Sequence changes in a minibinder against an alphaproteobacterial cold-shock protein

The target is a cold-shock protein from Alphaproteobacteria.

Target sequence: MIQKTGKIKWFDTAKGFGFVVDDQGGADILLHANVLRDFGLSSVVENSVIVAQTVETERGQQVTKIISLDLPDAQSVQSDMQIPQGDFSALPLLAARAKWFDKTKGFGFVNVFGSSDDIFLHVEVLRAYGMAELQQGEAIAIKISDGPRGKMVVEVRPWDFAAPR

Starting binder sequence: SRREEREIFRRFKASLYGNLREKGSDDLSDQNIYLAAFYYGREFFRENGASEAVFQRFLVLFKAELRARRAAQ

Co-folded model of the target and the binder:
């Protein structure tokens, strides 16, 4: 068993695998969905920093256990897009469901529970909070900013935030 | 060129509206359609070799198109 440090190259939830770029160079390291799921995640953001145990196989190296996974710096993600900036700490965290999300196009829409209003969600907001995509109907918690371009999601978290009402 | 710009505008709009129709979101507000165009379009135009200036021209024209559609209703 060899410990490796690297970055997520990509992860395809439909195919159930992805690859890690080894910091020391060499061939990419296979990451199966099983290993990610055992770590408690269904998806992982490209360029996340991973420390993992690996084994050499006849088909190459593969991850056997994730030791740690650190998200990319939110500032580096924001350098390529115009996500609203500001202090959103005062905004309420609302229960919502993903209407749909298109990973290839990089956007989707969500609905606050009890509302039919479609709220825009960009993939870079998901990435800033450690998510790569959403499944249709997936329960989430969100903050919404009503800015000059309209309402859009500025924070997203897994559902387990929900406080009793 | 103007012809090349018109072709990339047409292709992007087809991609955008096709995606929205496939997802059952034919009823989005003009504001939401514009948001999708703004954020999805930057990558689309870049991937198709269009400059930032071309993309900004598209956004101006597209906003006017959406406004005109609403006025015609």
């Amino acid at each position: 068993m060899i410990q490796k440090t690297g970055k997520i190259k990509w992860f395809d939830t439909a195919k159930g695998f992805g690859f890690v770029v080894d910091d020391q160079g060499g061939a990419d390291i296979l990451l199966h969905a099983n290993v990610l799921r055992d770590f408690g995640l269904s998806s992982v953001v490209e360029n996340s920093v991973i420390v993992a145990q690996t084994v050499e196989t006849e088909r190459g190296q593969q991850v056997t256990k994730i030791i740690s996974l650190d998200l990319p710096d939110a500032q580096s993600v924001q350098s390529d897009m115009q996500i609203p900036q500001g202090d959103f700490s005062a905004l309420p965290l609302l229960a919502a469901r993903a209407k749909w999300f298109d990973k290839t196009k990089g956007f989707g829409f969500v609905n606050v529970f009890g509302s039919s209003d479609d709220i825009f969600l960009h993939v870079e907001v998901l990435r800033a909070y450690g998510m790569a995509e959403l499944q249709q109907g997936e329960a989430i918690a969100i903050k919404i900013s009503d800015g000059p371009r309209g309402k859009m999601v500025v924070e997203v978290r897994p559902w387990d935030f929900a406080a009793p009402r | 060129s103007r012809r090349e710009e018109r072709e990339i505008f047409r292709r992007f709009k087809a991609s955008l509206y096709g995606n929205l129709r496939e997802k059952g979101s034919d009823d989005l507000s003009d504001q939401n359609i514009y948001l999708a165009a703004f954020y999805y379009g930057r990558e689309f135009f870049r991937e198709n070799g269009a400059s930032e200036a071309v993309f900004q021209r598209f956004l101006v024209l597209f906003k006017a198109e959406l406004r005109a559609r609403r006025a015609a209703q």

All structures and reported effects come from computational prediction and assessment of the interface, not from measurement.

1. R21E with L35Q is predicted to bind worse than the starting sequence, which remains the parent sequence. Binder Arg21 has no stable partner, whereas Leu35 lies against target Phe120 and Arg149. The design cannot be placed reliably on the target, but polar glutamine may suit this phenylalanine poorly.

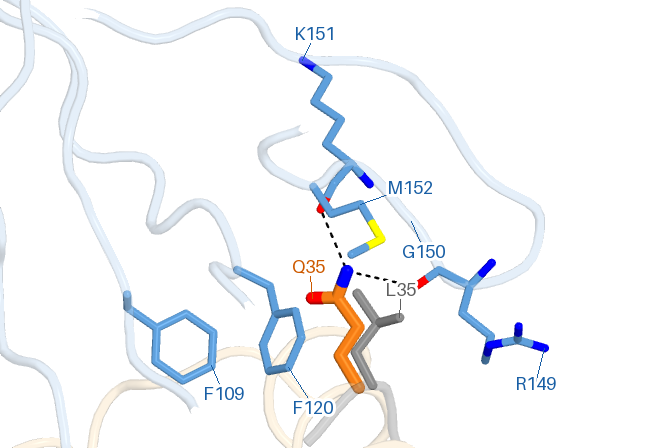
L35Q near target Phe120 and Arg149, with the old side chain gray, the new one orange and target residues blue. In every panel, a dashed line is a polar contact in that particular model; the text goes by what most predictions agree on, which may be fewer bonds.

2. N19I with K23S is predicted to be tolerated, without a gain, and is not retained. Binder Ile19 keeps the contact of Asn19 with target Lys105 and adds Trp100 and Phe107. The shorter binder Ser23 still touches target Trp100 but no longer reaches Asp102, so the two changes may offset each other.

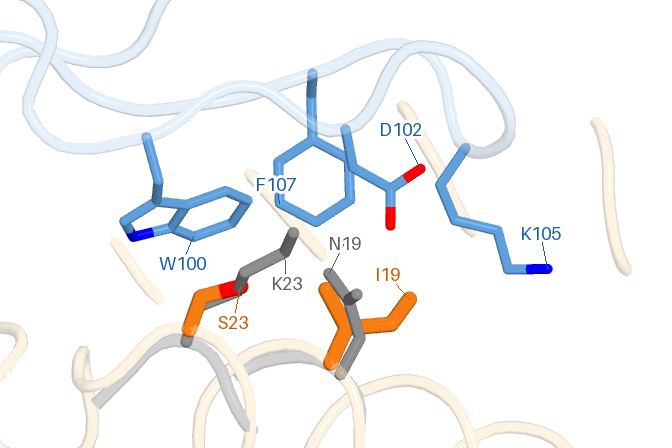
N19I and K23S with target Trp100, Asp102, Lys105 and Phe107.

3. Y39N with R42L gives a large predicted loss and is discarded. Binder Tyr39 hydrogen-bonds to the backbone of target Gln82 and contacts Phe120, His122 and Met152, while binder Arg42 only grazes the target. The new binding mode is uncertain, but asparagine is probably too small to fill the tyrosine's site.

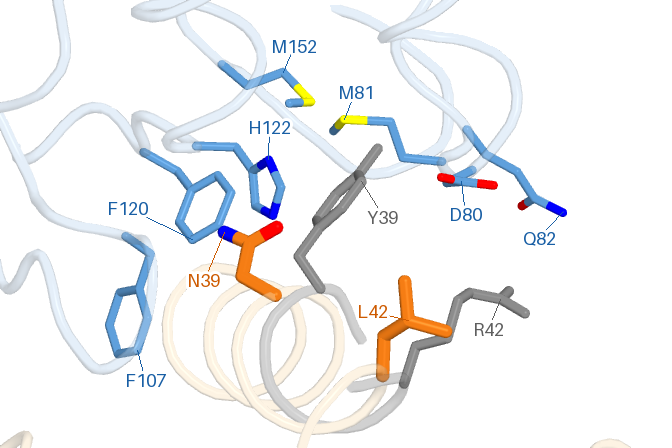
Y39N and R42L overlaid on the parent complex, near target Asp80, Gln82, Phe120 and His122.

4. E7R leaves predicted affinity about the same, and the parent sequence stands. Neither side chain at this position in binder helix 1 engages the target consistently, which may be why reversing the charge matters so little.

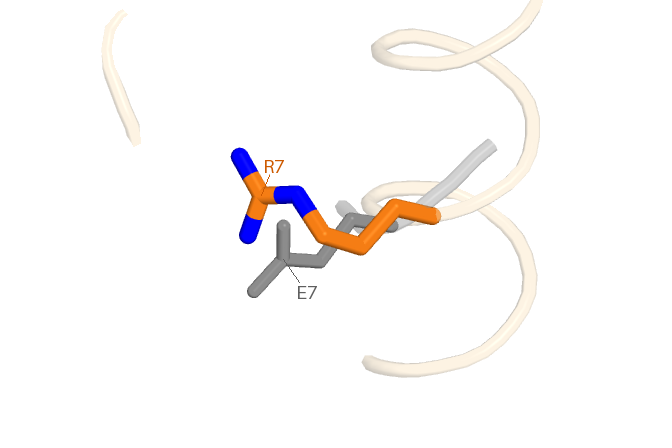
E7R, with no target residue close enough to be drawn.

5. S15D with S25D is predicted to be advantageous, and the design becomes the parent sequence. Binder Ser15 hardly reaches target Lys105, whereas Asp15 forms a salt bridge with it. In the binder loop, Asp25 preserves the serine's hydrogen bond to target Trp100 and adds a salt bridge to Lys99. Together these ion pairs plausibly outweigh repulsion from nearby target Asp118 and a lost contact between binder Leu20 and target Phe107.

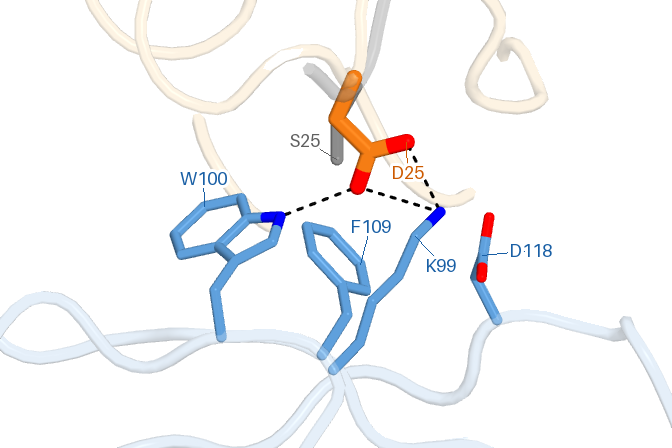
S25D with target Lys99, Trp100 and Asp118.

6. With K23R and A36V, predicted affinity decreases, and neither change is kept. Binder Arg23 gains a salt bridge to target Asp102, and binder Val36 touches target Phe109 and Phe120 as well as the original partner, Phe107. Binder Leu35 loses contact with target Gly150, but the contacts do not readily explain the result.

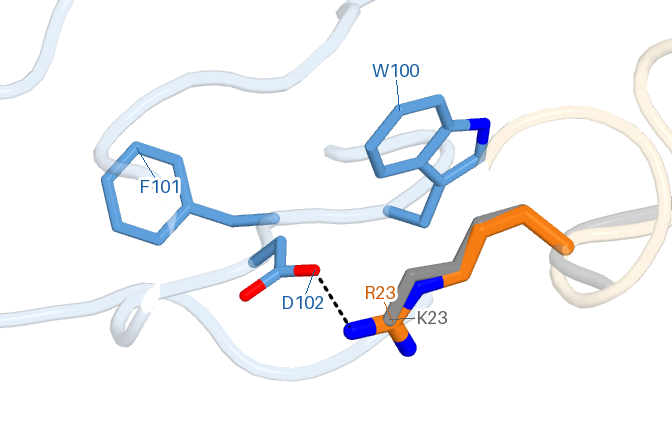
K23R beside target Trp100, Phe101 and Asp102.

7. E7R with L20F gives a large predicted gain, and both enter the parent sequence. Binder Leu20 touches only target Trp100, whereas Phe20 spans Trp100 and Phe107 to form an aromatic cluster. Salt bridges also appear from binder Lys23 and Asp27 to target Asp102 and Lys99, respectively. Since Arg7 has no stable partner and was neutral in design 4, L20F is the likely cause.

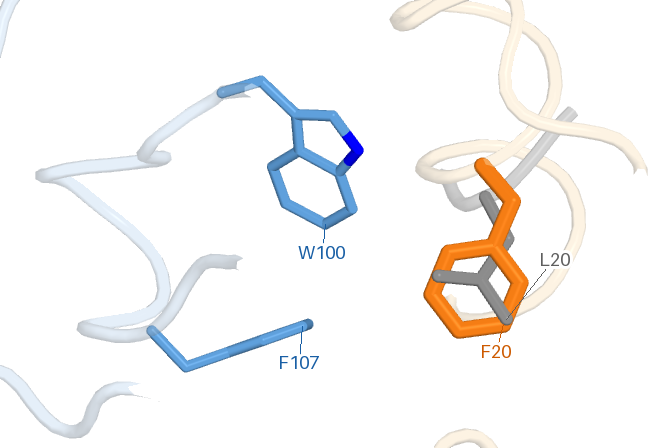
L20F with target Trp100 and Phe107.

8. D15K with L28D is predicted to be severely damaging and is rejected. No reliable complex is obtained, although the parent structure suggests repulsion at both sites. Binder Lys15 would face target Lys105 in place of a salt bridge, and binder Asp28 would put a negative charge where leucine rests against target Phe109 and Asp118.

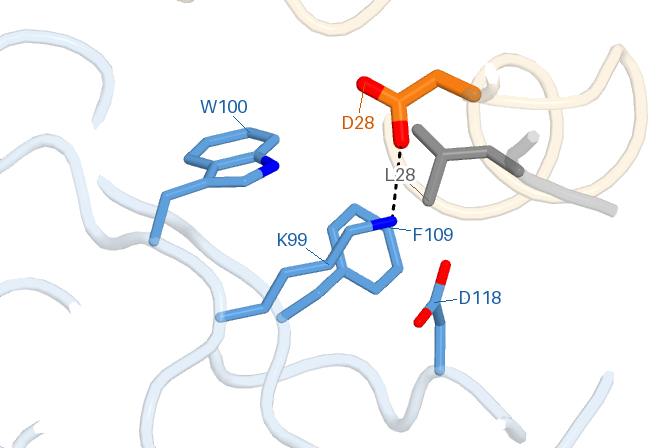
L28D near target Lys99, Phe109 and Asp118.

9. F20R alone makes the modelled interaction much weaker, so Phe20 stays. Binder Arg20 maintains neither of the ring's contacts with target Trp100 and Phe107, and binder Asp27 loses its salt bridge to target Lys99. A flexible, charged side chain appears to be a poor substitute in this aromatic cluster.

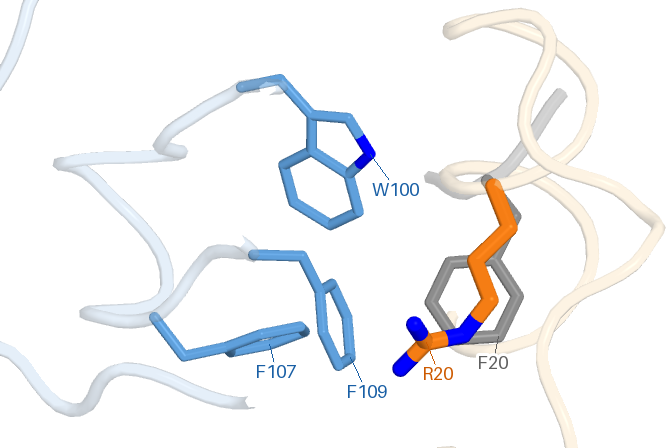
F20R with target Trp100, Phe107 and Phe109.

10. The design carrying N32E and A36M is predicted to bind far worse and is dropped. In binder helix 2, Asn32 contacts target Phe109 and hydrogen-bonds to the Asp118 backbone, while binder Ala36 sits against target Phe107. Glutamate may be repelled by the aspartate and methionine may crowd the rings, but there is no dependable model to confirm either idea.

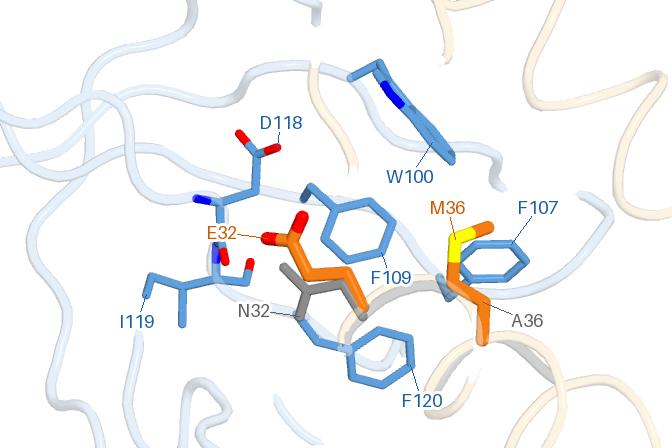
N32E and A36M overlaid on the parent complex, near target Phe107, Phe109 and Asp118.

11. K23V sharply decreases predicted affinity, and lysine is retained. Binder Val23 still touches target Trp100 but loses the contact and salt bridge with Asp102, the probable source of the loss. Serine may have been tolerated here in design 2 because that parent sequence lacked the salt bridge, or because N19I compensated.

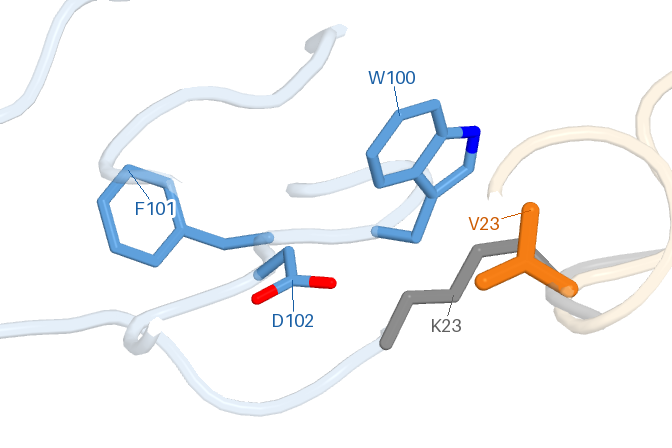
K23V beside target Trp100 and Asp102.

12. N19Y with F38Y produces a large predicted loss and is not carried forward. In the parent complex, binder Asn19 hydrogen-bonds to target Asp102 and touches Lys105, while binder Phe38 lies against target Gln82 and Arg149. The added ring or hydroxyl may fit poorly, but the design's placement is too uncertain to say which.

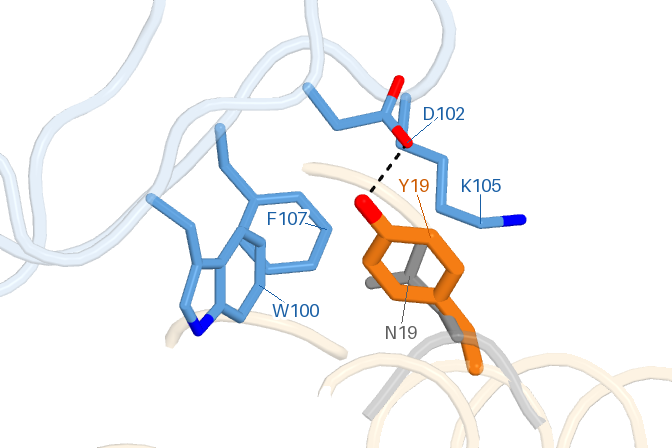
N19Y among target Trp100, Asp102, Lys105 and Phe107.

13. With F20M and Y40W, the modelled interaction gets much weaker, leaving the parent sequence unchanged. Binder Trp40 keeps the tyrosine's contacts with target Lys105 and Phe107, whereas binder Met20 loses hold of target Trp100 and Phe107. This resembles design 9, although a cost from the larger tryptophan cannot be excluded.

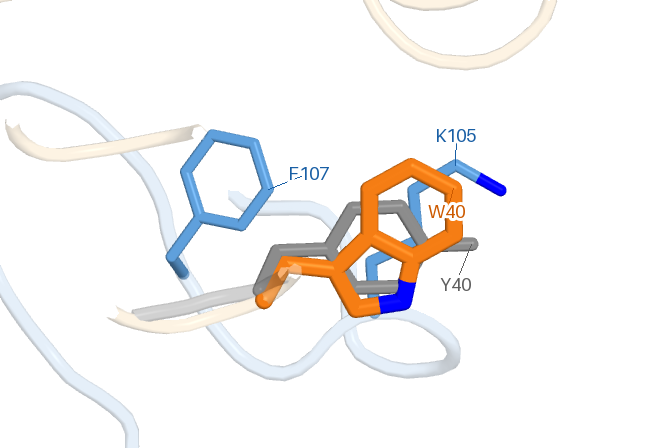
Y40W with target Lys105 and Phe107.

14. D15I with F20L is predicted to be highly damaging and is set aside. The changes remove the binder's charged partner for target Lys105 and the ring that meets target Trp100 and Phe107. No clear binding mode emerges, and both losses may contribute.

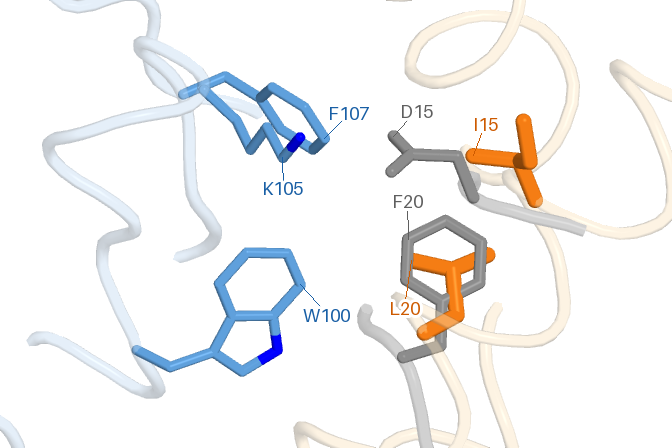
D15I and F20L near target Trp100, Lys105 and Phe107.

15. Predicted affinity decreases steeply with D25V and L35M, and neither is adopted. Binder Val25 still touches target Trp100 but cannot supply the hydrogen bond to it or the salt bridge to Lys99. Binder Met35 stays on target Phe120 while exchanging Arg149 for Gly150. The missing polar bonds are a plausible cause, though the two changes are not separated.

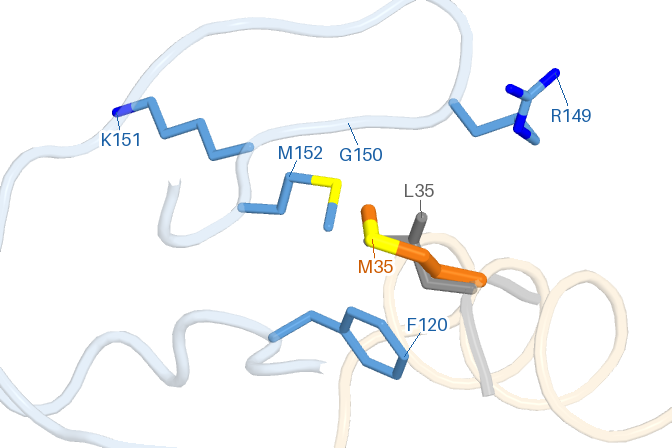
L35M with target Phe120, Arg149 and Gly150.

16. E43R is predicted to bind better and becomes the parent sequence. Glu43, in binder helix 2, has no consistent target contact, whereas Arg43 hydrogen-bonds to the backbone of target Thr104 and rests against Lys105. Arginine's reach and hydrogen-bond donors appear to extend the interface onto this target loop.

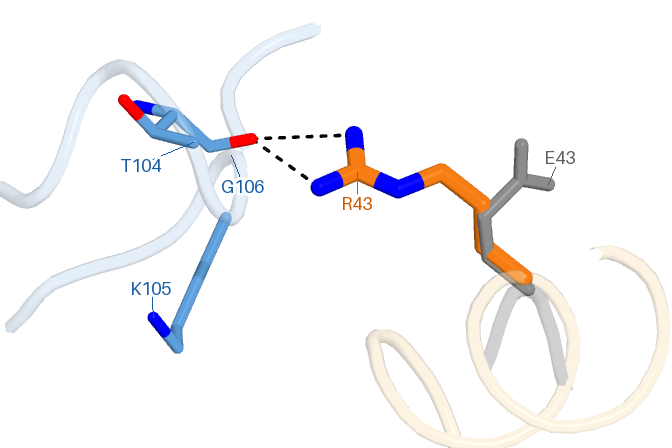
E43R beside target Thr104, Lys105 and Gly106.

17. G18D with N19H gives a large predicted loss and is discarded. Binder position 18 has no stable partner before or after. Binder His19 reaches beyond target Lys105 to Trp100, Asp102 and Phe107, but binder Lys23 loses its salt bridge to target Asp102. That loss may outweigh the contacts gained here and elsewhere.

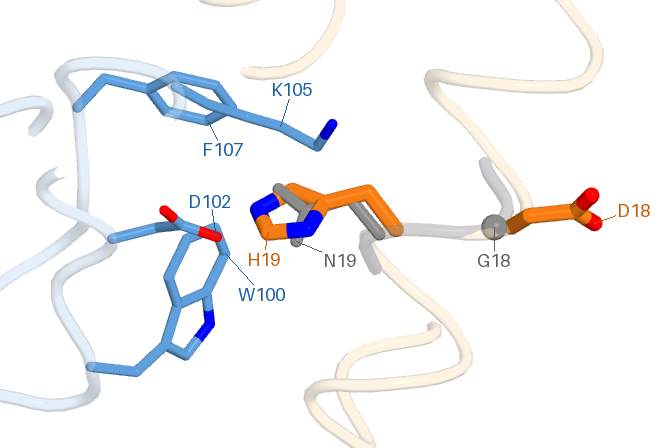
G18D and N19H with target Trp100, Asp102, Lys105 and Phe107.

18. N19H with L61A is predicted to bind far worse, and the parent sequence is kept. Binder His19 hydrogen-bonds to target Asp102, and the salt bridge from binder Lys23 again disappears, suggesting that histidine disrupts this pairing. Neither residue at binder position 61 steadily contacts the target, although L61A could affect how helix 3 supports the fold.

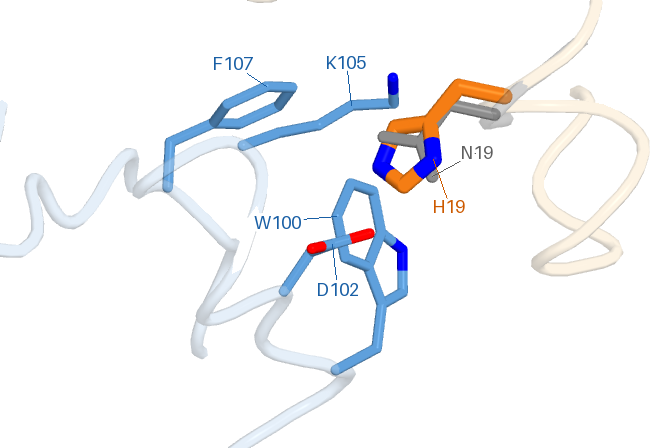
N19H among target Trp100, Asp102, Lys105 and Phe107.

Design 16 is the best overall. It carries E7R, S15D, L20F, S25D and E43R, has a confidently modelled interface, and is predicted to bind far better than the starting binder.

Final binder sequence: SRREERRIFRRFKADLYGNFREKGDDDLSDQNIYLAAFYYGRRFFRENGASEAVFQRFLVLFKAELRARRAAQ

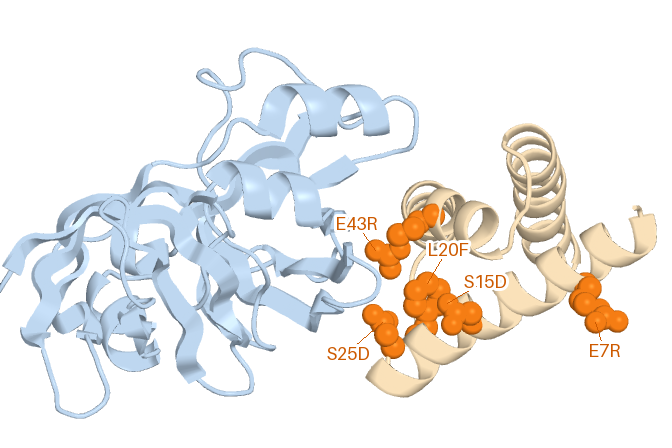
The final complex, with the target pale blue, the binder pale orange and side chains that differ from the start as orange spheres.

The predictions favor a binder that covers the target's aromatic face with nonpolar side chains. The clearest preference is for phenylalanine at binder position 20, against target Trp100 and Phe107. Binder Leu28, Leu35, Ala36, Phe38, Tyr39 and Tyr40 extend this surface, and Asn32 bonds to the target backbone, although these positions were changed only in paired substitutions.

Around that core, the predictions favor matched polar partners: aspartates at binder positions 15, 25 and 27 for target Lys105 and Lys99, lysine at 23 for target Asp102, and arginine at 43 for the backbone of target Thr104. They argue against replacing binder Phe20 or shortening Lys23 once its salt bridge is present. Less directly, they disfavor rings at binder position 19, larger residues at 36, polar replacements at 35, a small side chain at 39, positive charge at 15, and negative charge at 28 or 32 beside target Asp118.